User: The target is small ribosomal subunit protein bS18, and the binder is an antibody Fv. Where do they meet?

Target sequence: MSEEATTSTAPGAPVGNGPARRPFFRRRKVCPFSGAGSPKIDYKDVKLLQRYISERGKIVPSRITAVSQKKQRELAKAIKRARFLALLPYVVK

Starting Fv: VH: EVQLVESGGGLVQPGGSLRLSCAASGFTSSIYWSHWVRQAPGKGLEWVASILAPESLIYYADSVKGRFTISADTSKNTAYLQMNSLRAEDTAVYYCARQEMSSQKFYWGQGTLVTVSS VL: DIQMTQSPSSLSASVGDRVTITCRASQSIYNFLAWYQQKPGKAPKLLIYSASTLQSGVPSRFSGSRSGTDFTLTISSLQPEDFATYYCQQSLAGTLTFGQGTKVEIK

The two are predicted to dock like this:
């Protein structure tokens, strides 16, 4: 799950010289694979893995998906295995 | 050069069993998908089952789940379809197909006829 | 489950005509799409794999293309031997789904 925070000024971020006057909007901070009840990273779960590859088949960076570094490594391994087994595409174009 | 030959089709009564074989020659990849696809008389192509050899990742169509078992013997370069509890609607020509991983090419056998009738 | 909607179900055309057959996938299948020709009593013959790659030995009048989830088989100049039924097939995720087929009849 990813969210593109608009640059809208929520309260708190100043323009110019002052301290931040509006809150920084951040992507969702919680890794979708951390915690109880989170989905398991499984190379066979193509529908899940597709959410983390682009239309061209590239793995989406964790800065976009909020996936933790540990889980990003696990996710990348699952996607690479799925590609090798013809379950998911390699990068096209 | 790649050849797939199905065998084991025939006439069987409802509730009976048959085992289909798909022997491959000229196919040298150590990892591959094998598929069974059937075609009832006058109908289109219907996927039945798939196995990734040698990983043994297996999928079945809902219409055959619990009754059919796909398997592969990589040492004999052969895939199998064990068909149990056969029904009249299982009557079809059964094709095996083999999917090459690197190119995503498919190779097909000639088909073997399975007839389920009293 | 991935569904493949193939159209038309049948068509009639003259020798030399340009023929177009389409398949739409119910979700992204990337380039995991093959096209087949089948004549009565015969196994399906692979024409196109990976959406647009022409199989060896298949005449160059056959071509395949992809736009998103829409896939097209084109026969640029129909020949008498092209009378057959054509199927699309997806292969994403280790399962197969076939379109319903398109019967091509020569006028």

Reply: The site combines helical residues, including Val46, Gln50, Phe84 and Leu85, with loops bearing Tyr43, Glu55 and Ala86 through Pro89. Target residues have no prefix, while H: and L: mark the antibody's heavy and light chains, each numbered sequentially. All structures and binding changes here are computed, not measured. Each trial is compared with the parent, the best design so far.

User: Should H:Ile31Arg be avoided?

Reply: No, it boosts predicted binding and enters the parent. Both side chains at this CDR-H1 position rest against Phe84. L:Gln27 and the L:Ser28 backbone gain hydrogen bonds to Gln50, while H:Glu55 loses one to Tyr43, so the benefit may be indirect.

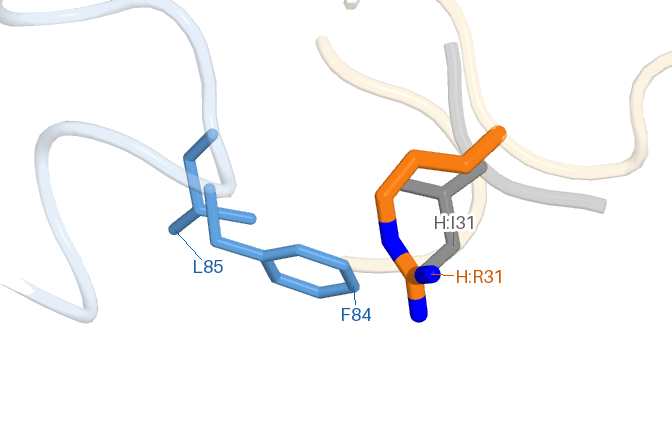
H:Ile31Arg beside Phe84 and Leu85, with the old side chain gray, the new one orange and the target blue. The close-ups each come from a single predicted structure, whose polar contacts are dashed; a bond that most other predictions lack is treated as absent in the text.

User: Tell me what L:Phe32Met with L:Ala93Gly does to affinity.

Reply: The pair raises predicted affinity and is kept. In CDR-L1, methionine retains Leu88 and Pro89 but releases Ala86. In CDR-L3, glycine gives up Val46 but preserves the backbone hydrogen bond to Leu87. H:Glu55 gains a salt bridge with Arg81. Slimmer residues may help the Fv settle, though neither can be credited alone.

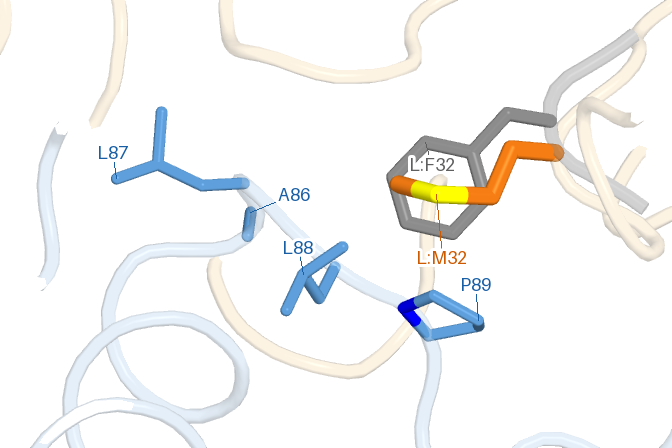
L:Phe32Met near Ala86, Leu87, Leu88 and Pro89.

User: What do L:Tyr30Met and L:Gly93Arg do to the strength of the complex?

Reply: They weaken it in the model. Methionine still lies against Gln50, Ile53 and Pro89, but lacks tyrosine's hydrogen bond to Gln50 and its contact with Glu55. Arginine reaches Val46 and bonds to Gln50, yet brings positive charge close to Lys47, which may repel it. L:Leu92 also loses Val46.

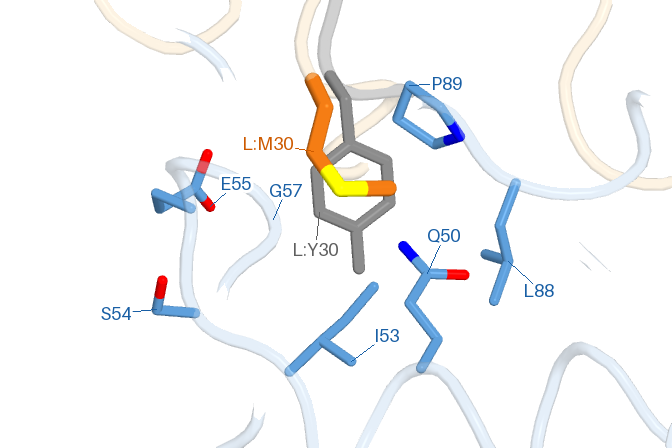
L:Tyr30Met among Gln50, Ile53, Glu55 and Pro89.

User: Tell me plainly whether L:Gly94Glu helps or harms binding.

Reply: It harms predicted binding. This CDR-L3 glycine grazes Leu87, whereas glutamate finds no lasting partner, and H:Leu57 loses Leu87 too. A charged side chain may fit poorly beside that leucine.

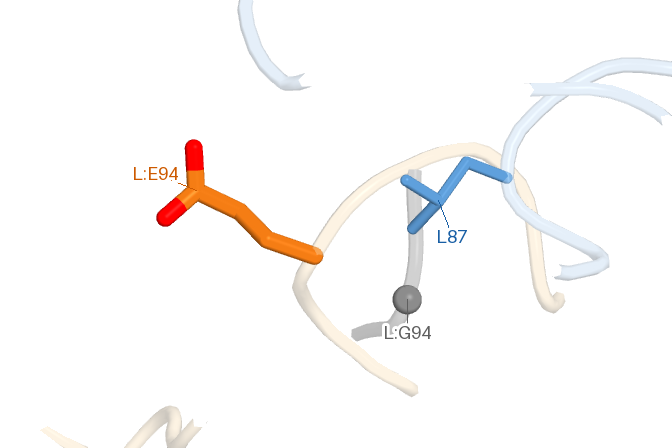
L:Gly94Glu near Leu87.

User: Does combining H:Ser102Asn, L:Leu92Phe and L:Gly93Asn weaken binding?

Reply: Yes, it is predicted to. H:Asn102 newly brushes Phe84, L:Phe92 adds Gln50 and Pro89 to leucine's Val46 and Leu88, and L:Asn93 adds Val46. H:Met101 takes over packing against Phe84 from H:Arg31. These mostly added contacts don't explain the decline.

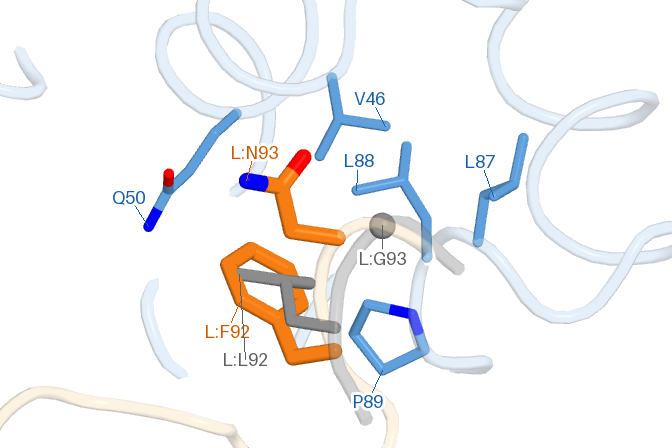
L:Leu92Phe and L:Gly93Asn near Val46, Gln50 and Leu87 through Pro89.

User: Should H:Ser30Thr be avoided?

Reply: Not necessarily; it is predicted to be neutral, and the parent stands. Neither residue holds a contact with the target from this spot in CDR-H1.

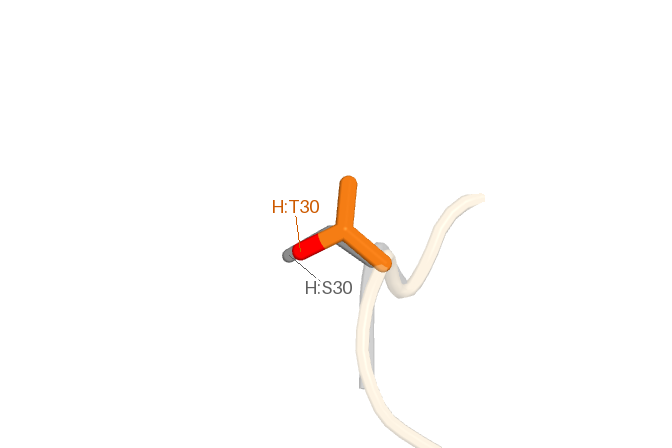
H:Ser30Thr, with no target residue close enough to draw.

User: Tell me what H:Ser56Gly does to affinity.

Reply: It leaves computed affinity about unchanged. This CDR-H2 serine has no steady target partner, and neither does glycine.

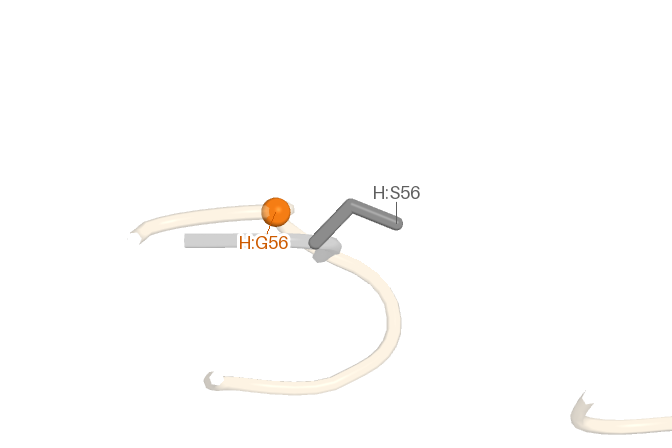
H:Ser56Gly, with no target residue within drawing range.

User: What do H:Ser102Pro, L:Tyr30Pro and L:Gly93Gln do to the complex?

Reply: They greatly weaken predicted binding. The Fv can no longer be placed reliably, so its new contacts are unknown. Removing the tyrosine that spans Gln50, Ile53, Glu55 and Pro89 is a plausible cause, as is constraining CDR-H3 and CDR-L1 with prolines.

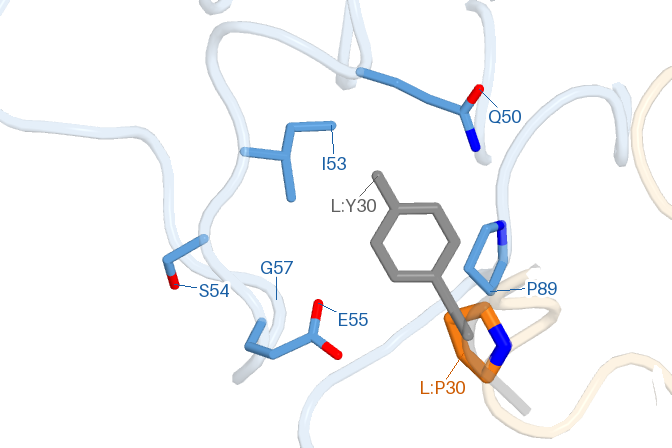
L:Tyr30Pro near Gln50, Ile53, Glu55 and Pro89.

User: Tell me plainly whether H:Trp33Leu, H:Leu52Ile and H:Pro54Ser together help or harm.

Reply: They help in the prediction, giving a new parent. In CDR-H1, tryptophan's packing on Leu87 and hydrogen bond to the Leu85 backbone give way to light contact with Leu85 and Ala86. In CDR-H2, isoleucine only skims Leu85 and Leu87, where leucine rests on Leu85, and position 54 stays out of contact.

H:Leu57 loses Leu87, but H:Arg31 now bonds to the Phe84 backbone, and H:Glu55 regains Tyr43 and leans on Leu85. Less bulk may let these polar neighbors engage.

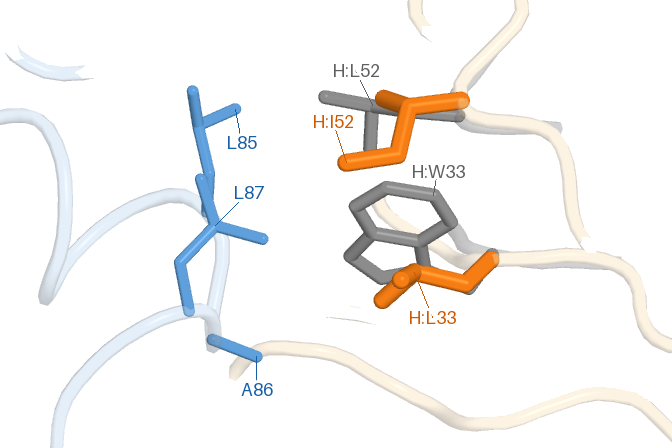
H:Trp33Leu and H:Leu52Ile beside Leu85, Ala86 and Leu87.

User: Does H:Leu33Phe with L:Leu92Gln weaken binding?

Reply: Yes, the predicted drop is large. Phenylalanine returns a ring to Leu87, while glutamine trades leucine's hydrophobic contacts with Val46 and Leu88 for a hydrogen bond to Gln50. L:Tyr30 loses its own bond to Gln50, and the framework residue L:Arg66 loses its salt bridge with Glu55. Either replacement could be responsible.

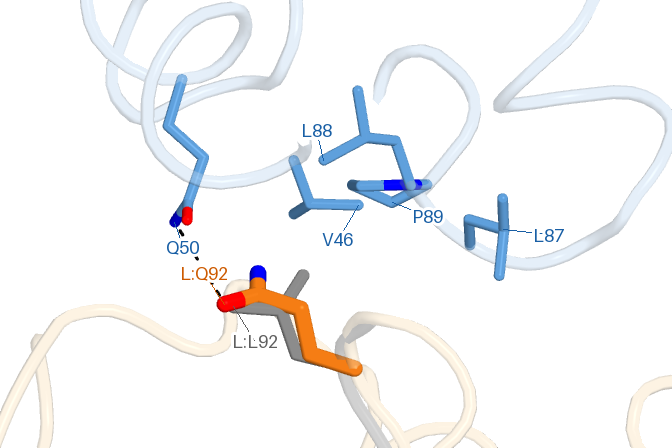
L:Leu92Gln near Val46, Gln50 and Leu88.

User: Should H:Met101Pro with L:Tyr30Asp be avoided?

Reply: Yes, modelled binding falls sharply. In CDR-H3, proline keeps Ala86 but loses Leu85. Aspartate retains only Pro89 of tyrosine's partners, and its charge may sit badly near the target's Glu55. L:Asn31 also loses Val92, and the L:Arg66 salt bridge breaks.

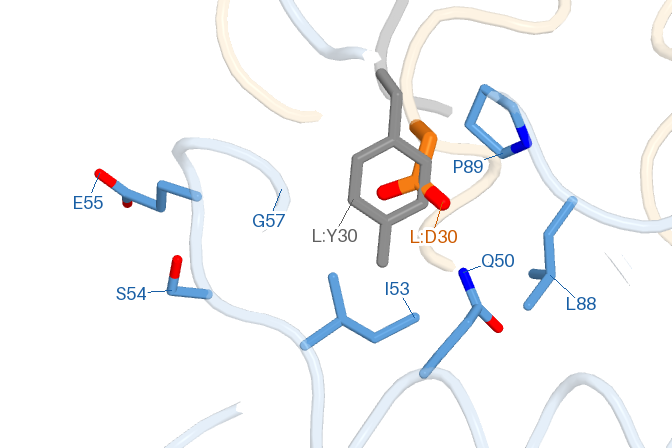
L:Tyr30Asp near Gln50, Ile53, Glu55 and Pro89.

User: Tell me what H:Ser103Thr, H:Gln104Asn and H:Lys105Glu do to affinity.

Reply: Predicted affinity stays about level, so the parent remains. In this stretch of CDR-H3, only position 104 reaches the target, brushing Ala86 before and after. That may be why even a charge reversal is tolerated.

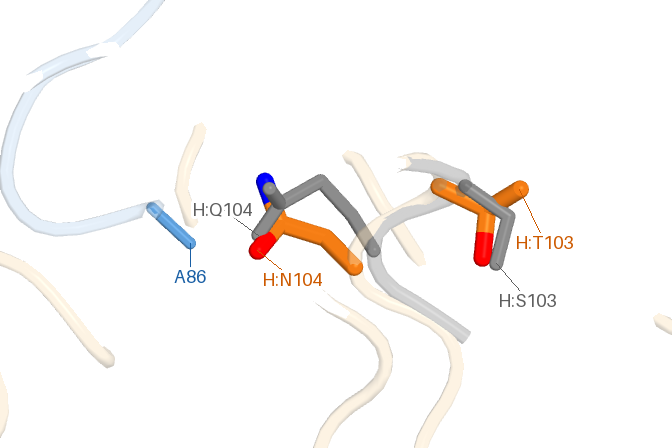
H:Gln104Asn and H:Ser103Thr, with Ala86 drawn.

User: What do L:Leu92Asn and L:Gly94Ala do to the strength of the complex?

Reply: They are expected to weaken it. Alanine grazes Leu87 much as glycine does. Asparagine, like glutamine earlier, gives up Val46 and Leu88 to bond with Gln50, while L:Tyr30 loses that bond. Lost hydrophobic packing is a likely cause, though alanine may contribute.

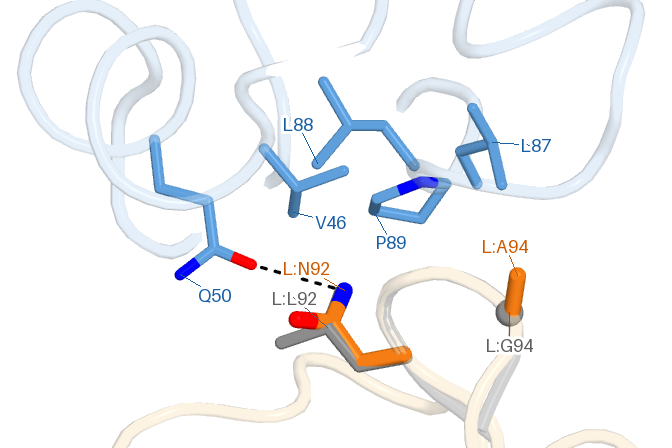
L:Leu92Asn and L:Gly94Ala near Val46, Gln50, Leu87 and Leu88.

User: Tell me plainly whether L:Leu92Phe alone helps or harms.

Reply: Neither, really, in the model, so leucine stays. The ring keeps Val46 and Leu88 and adds Gln50 and Pro89, perhaps offsetting the loss of the L:Tyr30 hydrogen bond and L:Arg66 salt bridge. Compared with the polar replacements, this suggests that covering Val46 and Leu88 matters.

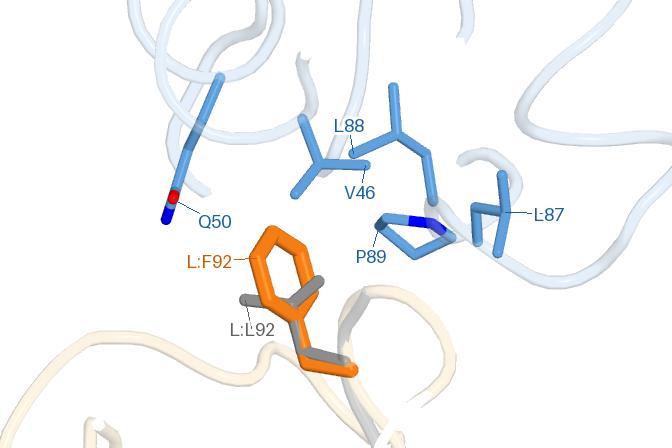
L:Leu92Phe among Val46, Gln50, Leu88 and Pro89.

User: Does H:Leu57Ile weaken binding?

Reply: No, predicted binding looks unaffected. This CDR-H2 position still packs against Lys44 and adds Tyr43, without enough benefit to displace the parent.

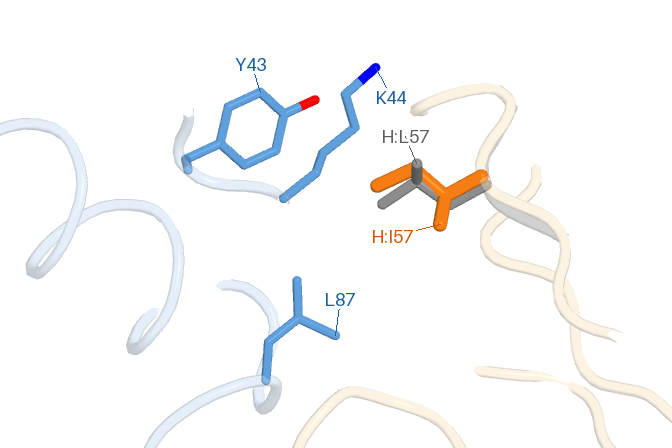
H:Leu57Ile near Tyr43, Lys44 and Leu87.

User: Should H:Gln104Asn on its own be avoided?

Reply: Not necessarily; it is neutral in the prediction and is not kept. Either amide only brushes Ala86, so shortening it changes little.

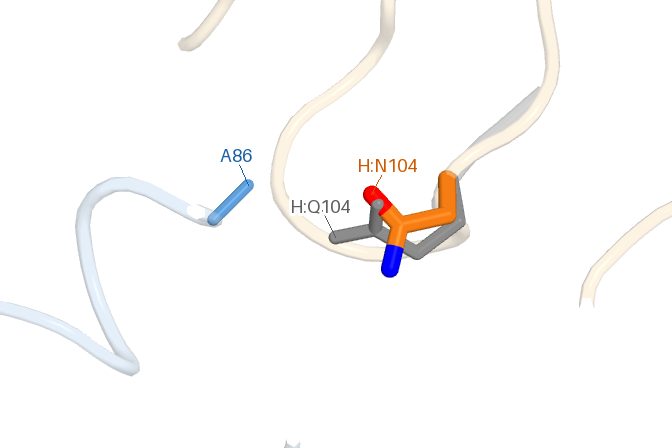
H:Gln104Asn beside Ala86.

User: Which design comes out best?

Reply: The one carrying H:Ile31Arg, H:Trp33Leu, H:Leu52Ile, H:Pro54Ser, L:Phe32Met and L:Ala93Gly. It is predicted to bind far better than the start, with a confidently modelled interface.

Final Fv: VH: EVQLVESGGGLVQPGGSLRLSCAASGFTSSRYLSHWVRQAPGKGLEWVASIIASESLIYYADSVKGRFTISADTSKNTAYLQMNSLRAEDTAVYYCARQEMSSQKFYWGQGTLVTVSS VL: DIQMTQSPSSLSASVGDRVTITCRASQSIYNMLAWYQQKPGKAPKLLIYSASTLQSGVPSRFSGSRSGTDFTLTISSLQPEDFATYYCQQSLGGTLTFGQGTKVEIK

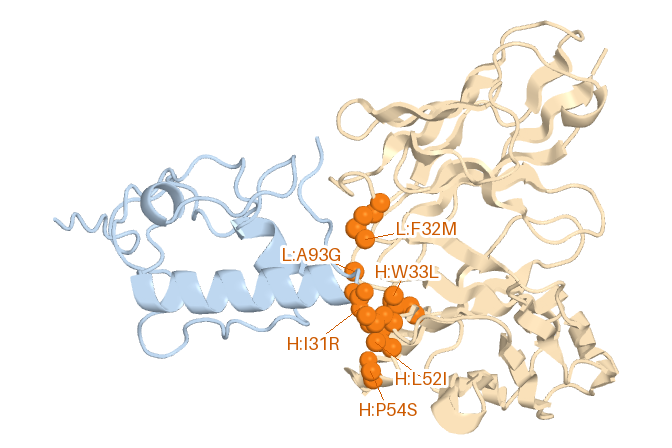
The whole final complex, with the target pale blue, the binder pale orange and side chains that differ from the start as orange spheres.

User: What does this target want from a binder?

Reply: The predictions favor hydrophobic cover from Leu85 to Pro89, edged by polar contacts. On the light chain, that means L:Tyr30 across Gln50, Ile53, Glu55 and Pro89, L:Met32 against Leu88 and Pro89, and leucine or phenylalanine at L:92 over Val46 and Leu88. L:Gly93 bonds to the Leu87 backbone, and L:Arg66 pairs with Glu55.

On the heavy chain, they favor H:Arg31 at Phe84, H:Met101 over Leu85 and Ala86, H:Glu55 reaching Tyr43 and Arg81, and a branched aliphatic residue at H:57 against Lys44.

They disfavor glutamate at L:94. From combined replacements, and so less certainly, they also disfavor losing L:Tyr30, polar residues at L:92, larger residues at L:93, aromatic bulk at H:33 and prolines at H:101 or H:102.